Student: The target is a tail fiber assembly protein from Enterobacteriaceae, perhaps only one domain of it. Its binding site mixes exposed aromatic and aliphatic side chains with charges of both signs, and its strand edges offer backbone groups. How does a small binder cover the greasy parts without stranding a charge or leaving a polar group unsatisfied? Here are the sequences.
Target: MRREVIKMGYVFRPKTGAFYSDLLEADYRAAGTWPGFFVRVTDEDYRNLMDGLAQGKIIIPNKQCYPVLQEPPAPTREELIAEAEEKRRELIESALQSISVIQLKQMNGRSLTEKEVTRLNDVLDYIEALEATETDAAPDIHWPELAA
Starting binder: MSPEEEIAMFEKDLKQFERLQRRVARRLAAAAAGDDDDDDDDDDLSEEDLAHLYEIFQHNIANSRLLIARLRRELQ

A model of the two together, with the target as the first chain:
């Protein structure tokens, strides 16, 4: 009778960086996704690799195709631009949310106070400045600020 | 293998990892809710085993998406 502790075995596919559990080999073979080339990974090494991922490291194959941890590479220019575009989107969403009551008043034909009109225009000017902000300059972007 | 064929292979793997992760997530949710009277064929899998499988799939999904995106950019 085999021990329950040894039910988990792992293989690593260097071409894709994917890990496969022996517990699911039948499922992978039925789907045609079980790797043709792999290296076996010890349980101890697997746990250390997963701990490293939790710390923000990445896994790559070494010269023997065995998975090892590395510090993540510096972001590419394309990644920095994508991050800046996401930040711009988030800032616009947050600004719109900050005036949601004012928007509801307008939709229902209600009058705005002078302070509400000023805040609405400040938020609209801020959004226009955000939309005009060039993300090509990432990471050196001077984001517009909205007064509290 | 051509870049288009590699993308198709990674997309197939990604979908399989996503399906399996959803199955594991359902099993973990059932365990947390105290539903332990289950006739599932995977009765040997402990909650610890399920947590490990979930981590494997999370990594594999993230990695597959990055590889697909990189290959698609190279085709442009």
């Amino acid at each position: 009778m085999r021990r329950e502790v040894i039910k988990m075995g792992y293989v690593f596919r260097p071409k894709t960086g994917a890990f496969y559990s022996d517990l699911l080999e039948a499922d992978y073979r039925a789907a045609g996704t079980w790797p043709g080339f792999f290296v076996r990974v010890t349980d101890e090494d697997y746990r250390n690799l997963m701990d490293g991922l939790a710390q923000g490291k990445i896994i790559i194959p070494n010269k023997q195709c065995y998975p090892v941890l590395q510090e993540p590479p510096a972001p590419t220019r394309e990644e920095l631009i994508a991050e800046a575009e996401e930040k711009r989107r988030e800032l616009i969403e947050s600004a719109l949310q900050s005036i949601s009551v004012i928007q509801l008043k307008q939709m229902n034909g209600r009058s705005l106070t002078e302070k509400e009109v000023t805040r609405l225009n400040d938020v609209l000017d801020y959004i226009e400045a955000l939309e005009a902000t060039e993300t090509d300059a990432a990471p050196d972007i001077h984001w517009p600020e909205l007064a509290a | 293998m051509s870049p288009e064929e590699e993308i198709a292979m990674f997309e197939k793997d990604l979908k399989q990892f996503e399906r399996l992760q959803r199955r594991v997530a359902r099993r973990l949710a059932a365990a947390a809710a105290g539903d332990d009277d289950d006739d599932d064929d995977d009765d040997d899998l402990s909650e610890e085993d399920l947590a490990h499988l979930y981590e494997i799939f999370q990594h594999n999904i993230a990695n597959s998406r990055l590889l697909i995106a990189r290959l698609r950019r190279e085709l442009q």

Tutor: That is the problem to keep in view. The binder is a minibinder with two helices joined by a very acidic loop, and both helices face the target. Everything we discuss, the structures as well as the outcomes, is calculated by a model and not measured in a laboratory. We compare each mutant with the template, the best design so far.

Student: The first mutant is L20Y, in helix 1. What does the old residue do?

Tutor: The binder's Leu20 packs against the target's Tyr28. With tyrosine there, predicted affinity is essentially unchanged, so the template stays as it is. The modelled pose does shift: Tyr20 now packs on the target's Leu53, and its side chain hydrogen-bonds to the backbone of Leu53 and Gly56. Perhaps these new contacts make up for the lost ones, since tyrosine can both pack and hydrogen-bond.

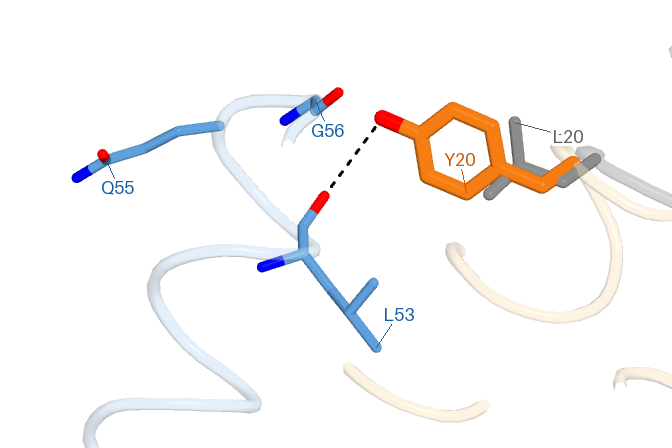
Close-up of L20Y, with the old side chain in gray, the new one in orange and the target's Leu53, Gln55 and Gly56 in blue; the old binder is laid onto the new pose. Dashes in these pictures mark polar contacts in a single prediction; some don't hold up in repeat predictions, and the text doesn't count them.

Student: Next is L53I, in helix 2. The two side chains have the same atoms, only branched differently.

Tutor: In the template, Leu53 packs on the target's Leu24. Predicted affinity is much lower for the mutant, and the model finds no placement it trusts, so there are no new contacts to read. Because size and greasiness hardly change, the likely culprit is shape: isoleucine branches closer to the backbone. The template keeps Leu53.

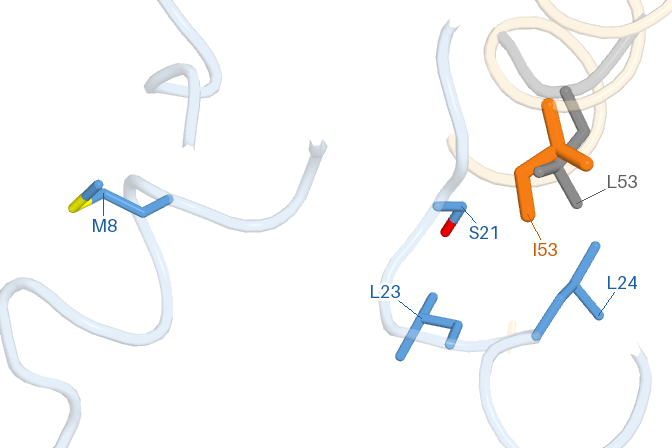
Close-up of L53I, with the target's Met8, Ser21, Leu23 and Leu24.

Student: Then comes a double mutant, I56F/L67V, both in helix 2.

Tutor: Ile56 sits among the target's Tyr10, Phe19 and Tyr46, while Leu67 packs on Thr16. Together the substitutions give a much lower predicted affinity, again without a dependable pose. Phenylalanine may be too bulky and rigid for the space isoleucine fills, but the pair can't tell us which change does the harm. Neither is kept.

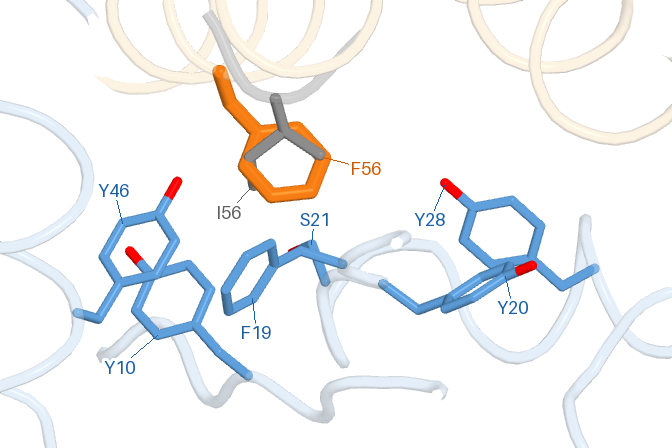
Close-up of I56F, with the target's Tyr10, Phe19, Tyr20, Ser21, Tyr28 and Tyr46.

Student: R70E reverses a charge near the end of helix 2. What does Arg70 touch?

Tutor: Nothing on the target, at least not steadily. Even so, predicted affinity is much higher with glutamate, and R70E joins the template. Glu70 has no steady target contact either, so the contacts don't explain the gain.

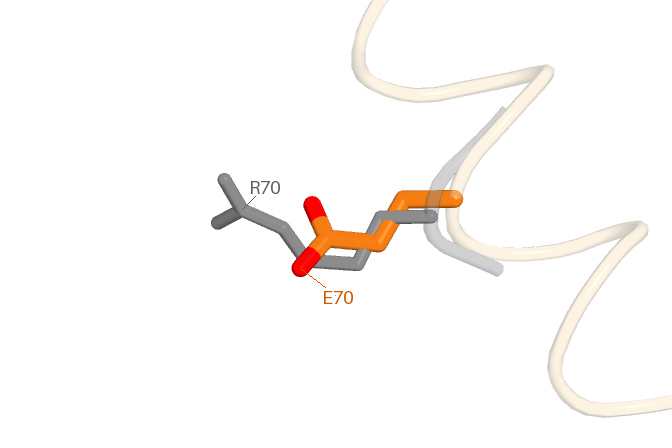
Close-up of R70E, where no target residue is close enough to be drawn.

Student: With Glu70 in the template, the next mutant is F17I/I56K, one substitution in each helix.

Tutor: Phe17 packs on the target's Ala18, Tyr20 and Tyr28, and Ile56 still covers Tyr10, Phe19 and Tyr46. The prediction for the pair is a much lower affinity, with no reliable pose. A charged lysine is a poor match for the largely aromatic surroundings of position 56, which probably contributes, though F17I also removes a ring. The template is unchanged.

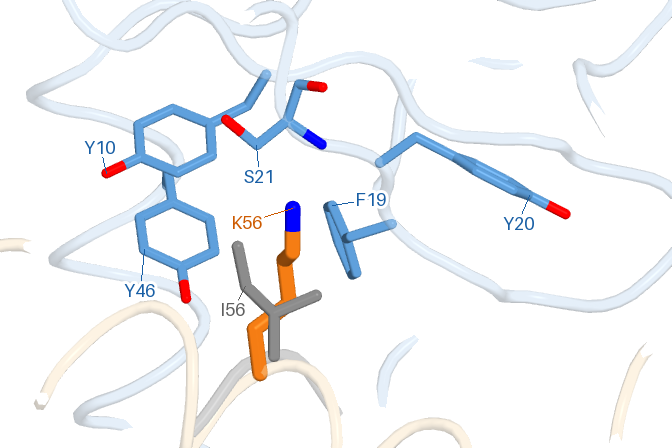
Close-up of I56K, laid onto the earlier design's pose, with the target's Tyr10, Phe19, Tyr20, Ser21 and Tyr46.

Student: N60W stands alone, in the middle of helix 2. What would tryptophan replace?

Tutor: A small polar residue with two jobs. Asn60 packs on the target's Ala18, and its side chain hydrogen-bonds to the backbone of Phe19. The mutant's predicted affinity is much lower, and the model can't place it with confidence. Tryptophan lacks asparagine's amide group and is far larger, so the hydrogen bond is probably hard to replace. Asn60 stays.

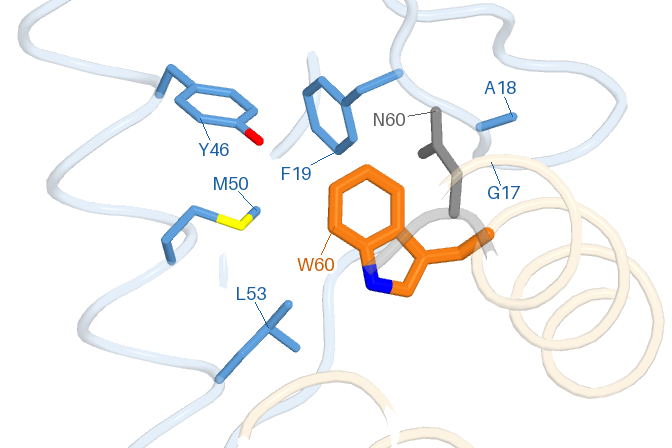
Close-up of N60W, with the target's Gly17, Ala18, Phe19, Tyr46, Met50 and Leu53.

Student: The same position changes again in F57V/N60Y. What does Phe57 contribute?

Tutor: Phe57 packs on the target's Leu24, next to the work Asn60 does at Ala18 and Phe19. This mutant also falls to a much lower predicted affinity and has no trustworthy pose. Valine offers less surface than phenylalanine, and tyrosine lacks the amide; either loss could matter, and the pair doesn't separate them. Both substitutions are dropped.

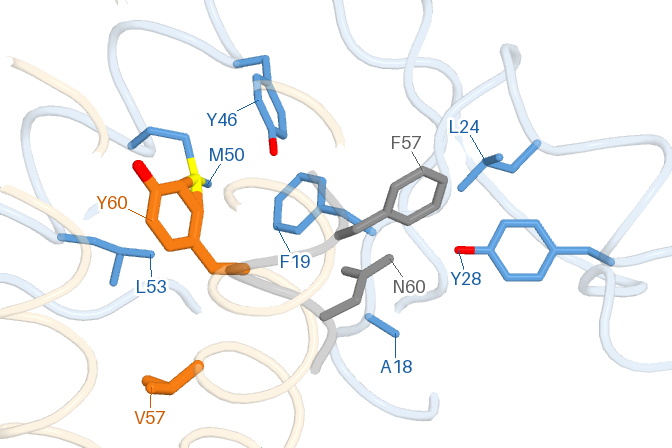
Close-up of F57V/N60Y, with the target's Ala18, Phe19, Leu24, Tyr28, Tyr46, Met50 and Leu53.

Student: L20N/I56F brings phenylalanine back to position 56, this time with a polar residue at position 20.

Tutor: Leu20 now packs on both Asp27 and Tyr28 of the target, and Ile56 has the same three aromatic neighbors as before. Much lower predicted affinity is the result, with no settled pose. Asparagine gives up greasy surface beside Tyr28, and Phe56 may again be too bulky, but the blame can't be divided. The template holds.

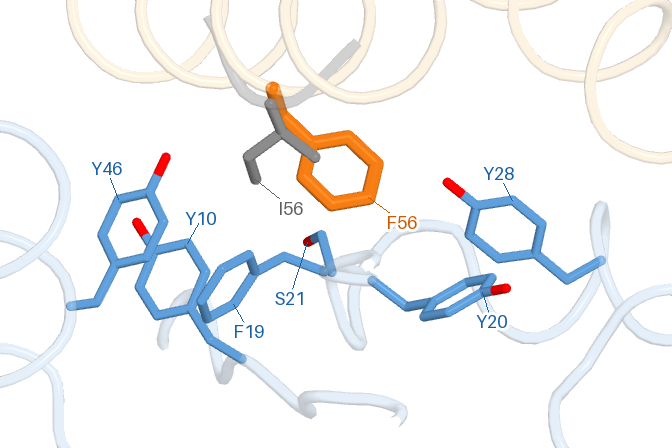
Close-up of I56F, laid onto the earlier design's pose, with the target's Tyr10, Phe19, Tyr20, Ser21, Tyr28 and Tyr46.

Student: F17M/R23D changes two helix 1 residues. What is Arg23 doing?

Tutor: It forms a salt bridge with the target's Asp27, while Phe17 packs on Ala18, Tyr20 and Tyr28. The model places this mutant, but at a much lower predicted affinity. Met17 keeps only Tyr20, and Asp23 has no steady contact. An aspartate facing Asp27 swaps attraction for repulsion, a likely part of the loss alongside the missing ring. Neither substitution is carried forward.

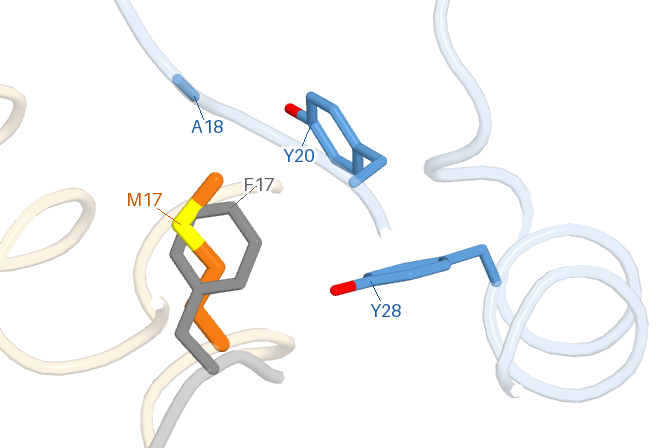
Close-up of F17M, with the target's Ala18, Tyr20 and Tyr28.

Student: F17L/F57M replaces two rings with aliphatic side chains.

Tutor: Those rings cover Ala18, Tyr20 and Tyr28 from position 17, and Leu24 from position 57. Once more predicted affinity is much lower, and no pose earns confidence. Both replacements are still greasy, so what is lost may be the breadth of the aromatic rings, at one position or both. The template keeps its two phenylalanines.

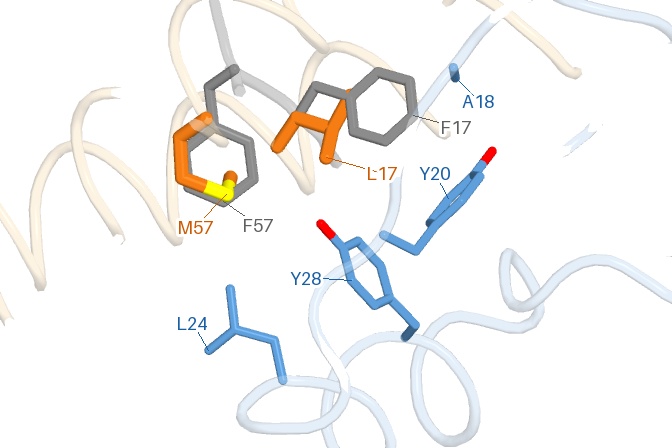
Close-up of F17L/F57M, with the target's Ala18, Tyr20, Leu24 and Tyr28.

Student: Now F10L/D42M: one substitution in helix 1, the other in the acidic loop.

Tutor: Phe10 packs on the target's Thr16, and Asp42 touches nothing steadily. Here predicted affinity is higher, so both substitutions enter the template. Leu10 still packs on Thr16, and Met42 now reaches Leu24. A salt bridge from the binder's Glu6 to Lys15 disappears, yet the balance is favorable. Trading an idle charge for a greasy contact is a plausible reason, though the two changes were never tested apart.

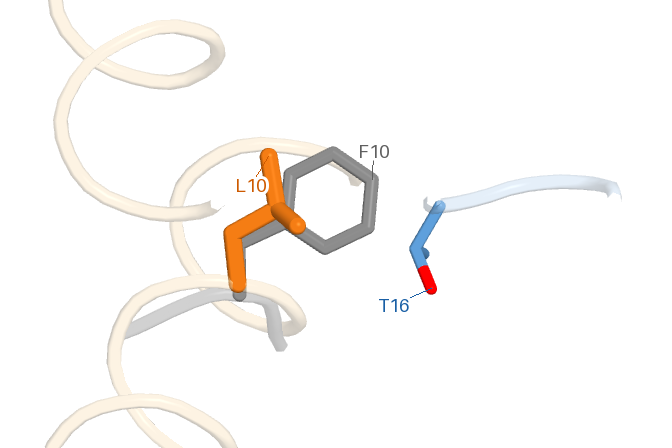
Close-up of F10L, with the target's Thr16.

Student: D13I puts a greasy residue in place of a charged one in helix 1. Which charge does Asp13 meet?

Tutor: The target's Arg13, in a salt bridge. The single substitution leaves predicted affinity lower. Ile13 packs on Thr33 instead, and the binder's Gln16 gains a hydrogen bond to Thr33, but nothing replaces the ionic pair. Leaving Arg13 without its partner probably costs more than the new packing returns. Asp13 stays.

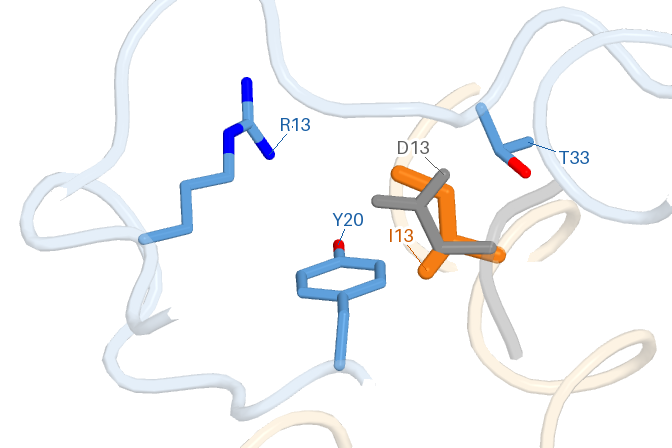
Close-up of D13I, with the target's Arg13, Tyr20 and Thr33.

Student: K12N/D41S touches helix 1 and the loop. Are these residues in contact with the target?

Tutor: Lys12 packs on Thr33, and Asp41 lies close to Asp27, a charge of the same sign. Predicted affinity barely moves, and the template is left alone. Asn12 makes only slight contact with Thr33, while Ser41 hydrogen-bonds to Asp27. Relief from the like charges may offset the thinner packing at position 12.

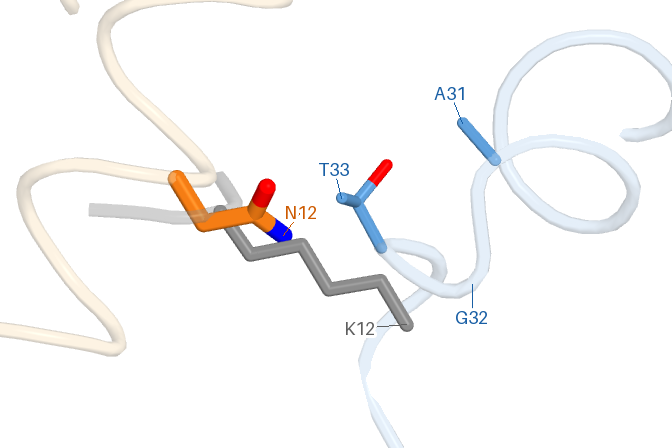
Close-up of K12N, with the target's Ala31, Gly32 and Thr33.

Student: L53A/E55F trims one helix 2 residue and makes its near neighbor aromatic.

Tutor: Leu53 now packs on Met8 and Leu24. Glu55 hydrogen-bonds to Tyr46, forms a salt bridge with Arg47 and packs on Met50. The mutant comes out with lower predicted affinity. Ala53 has no steady contact, and Phe55 only grazes the target's Leu53. Alanine is too short to replace leucine's packing and phenylalanine can't pair with Arg47, so both may contribute. Neither is adopted.

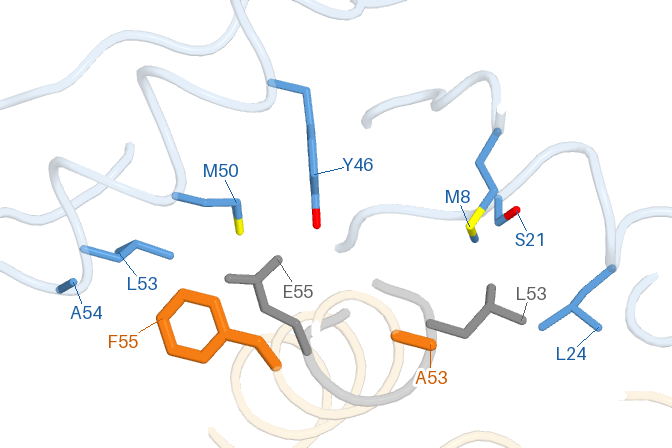
Close-up of L53A/E55F, with the target's Met8, Ser21, Leu24, Tyr46, Met50, Leu53 and Ala54.

Student: I56M/H59Y returns to position 56 and adds a change one helical turn later.

Tutor: Ile56 covers Tyr10, Phe19 and Tyr46. His59 packs on Phe19 and Leu53, and its side chain hydrogen-bonds to the backbone of Gly17. The pair brings a higher predicted affinity, and both substitutions join the template. Met56 keeps its neighbors and adds Tyr20; Tyr59 keeps the hydrogen bond and adds Ile59. Some contacts from His52 and Leu53 drop out. Methionine's flexibility and tyrosine's larger ring may widen the greasy contact, but the gain belongs to the pair.

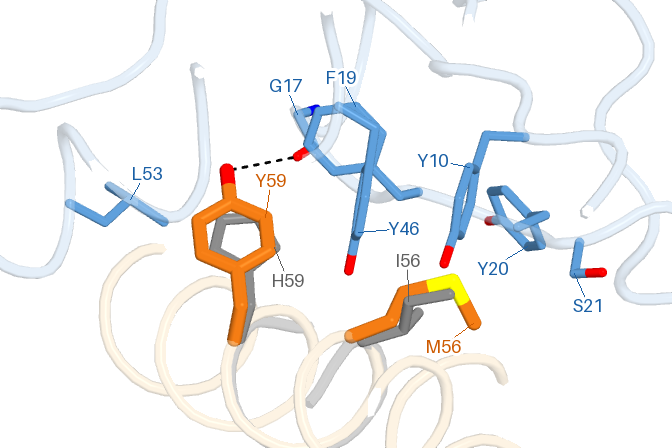
Close-up of I56M/H59Y, with the target's Tyr10, Gly17, Phe19, Tyr20, Ser21, Tyr46 and Leu53.

Student: On that template, E55Q/N60M neutralizes a charge and removes an amide.

Tutor: Glu55 pairs with Arg47 and packs on Met50; Asn60 packs on Ala18 and hydrogen-bonds to the backbone of Phe19. Predicted affinity drops by a large margin. Gln55 has no steady contact, and Met60 packs on Ala18 and Phe19 but can't supply the hydrogen bond. Losing both polar interactions is the likeliest reason, despite new packing from the binder's Met9 and Leu45. The template remains.

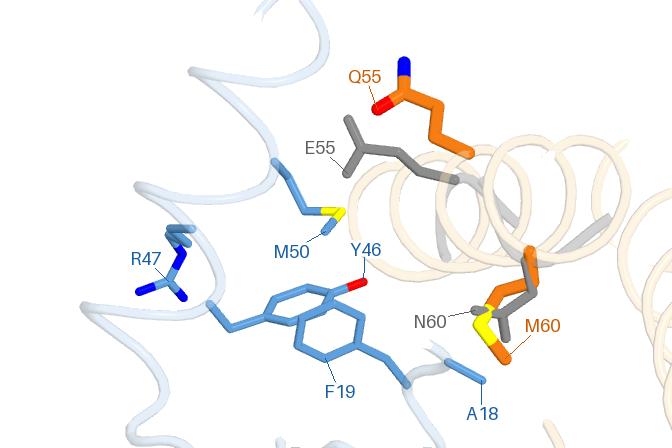
Close-up of E55Q/N60M, with the target's Ala18, Phe19, Tyr46, Arg47 and Met50.

Student: E55R/N60V changes the same two positions, with a reversed charge at 55.

Tutor: The old contacts are the ones we have just described. This time predicted affinity is lower, though the drop is less severe. Arg55 finds no steady partner, and Val60 packs on Ala18 and Phe19 without the hydrogen bond. An arginine near Arg47 should be repelled, and valine has no polar group to offer. Glu55 and Asn60 are retained.

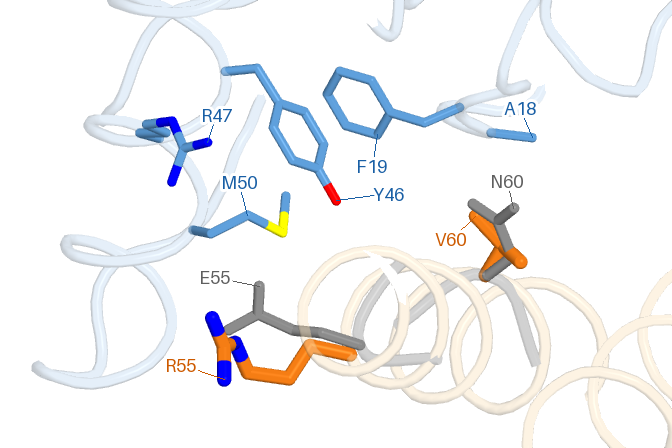
Close-up of E55R/N60V, with the target's Ala18, Phe19, Tyr46, Arg47 and Met50.

Student: And F17S/N63F, which shrinks one side chain and enlarges another?

Tutor: Phe17 packs on Ala18, Tyr20 and Tyr28, while the side chain of Asn63 hydrogen-bonds to the backbone of Thr16. The model again predicts lower affinity. Ser17 has no steady contact, and Phe63 packs on Thr16 without that hydrogen bond. Asp13 also turns to Tyr20 and Thr33, giving up its salt bridge with Arg13. Serine is too small and polar to fill in for phenylalanine, a probable part of the loss. The template is not altered.

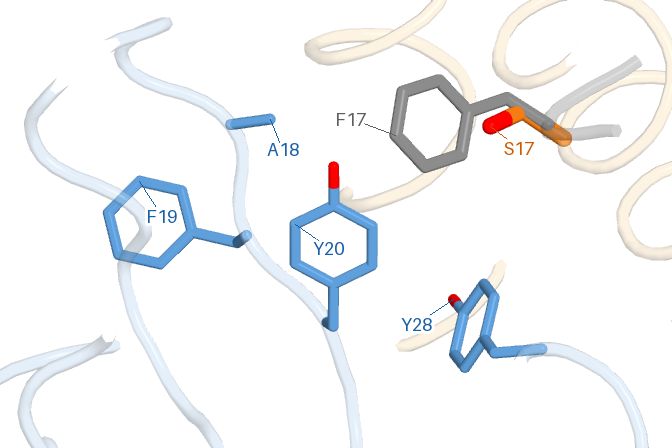
Close-up of F17S, with the target's Ala18, Phe19, Tyr20 and Tyr28.

Student: Which design does that leave as the best?

Tutor: The template carrying R70E, F10L/D42M and I56M/H59Y. Its predicted affinity is much higher than the starting design's, though whether it binds in reality is unknown.
Final binder: MSPEEEIAMLEKDLKQFERLQRRVARRLAAAAAGDDDDDDDMDDLSEEDLAHLYEMFQYNIANSRLLIAELRRELQ

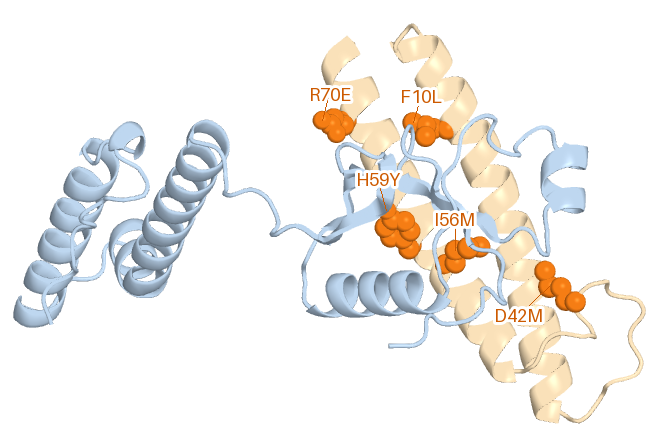
The whole final complex, with the target in pale blue, the binder in pale orange and the side chains that differ from the start as orange spheres.

Student: So what does this target want from a binder?

Tutor: The predictions favor a greasy center framed by matched polar contacts. At position 17 they favor phenylalanine against Ala18, Tyr20 and Tyr28; isoleucine, methionine, leucine and serine all accompany losses, though always with a second change. Leucine suits position 53, where isoleucine alone fails badly. Position 56 favors flexible methionine, tested alongside Tyr59, over phenylalanine or lysine, and Phe57 is best left on Leu24.

Around that center, charges should meet their opposites: Asp13 with Arg13, Arg23 with Asp27, Glu55 with Arg47. Only the loss of Asp13 was tested alone. Asn60 deserves particular care, because every replacement, including tryptophan by itself, comes with lower predicted affinity. Asn63 likewise seems worth keeping for its hydrogen bond to the backbone of Thr16, on thinner evidence.

Some places are more forgiving. Position 20 accepts tyrosine, K12N/D41S changes little, and leucine at 10 with methionine at 42 is favored as a pair. Glu70 helps for reasons the contacts don't show. What the predictions advise against is bulk or lost hydrogen bonding at 60, unpaired or like charges facing the target's own, and small or polar side chains where its aromatic residues need cover.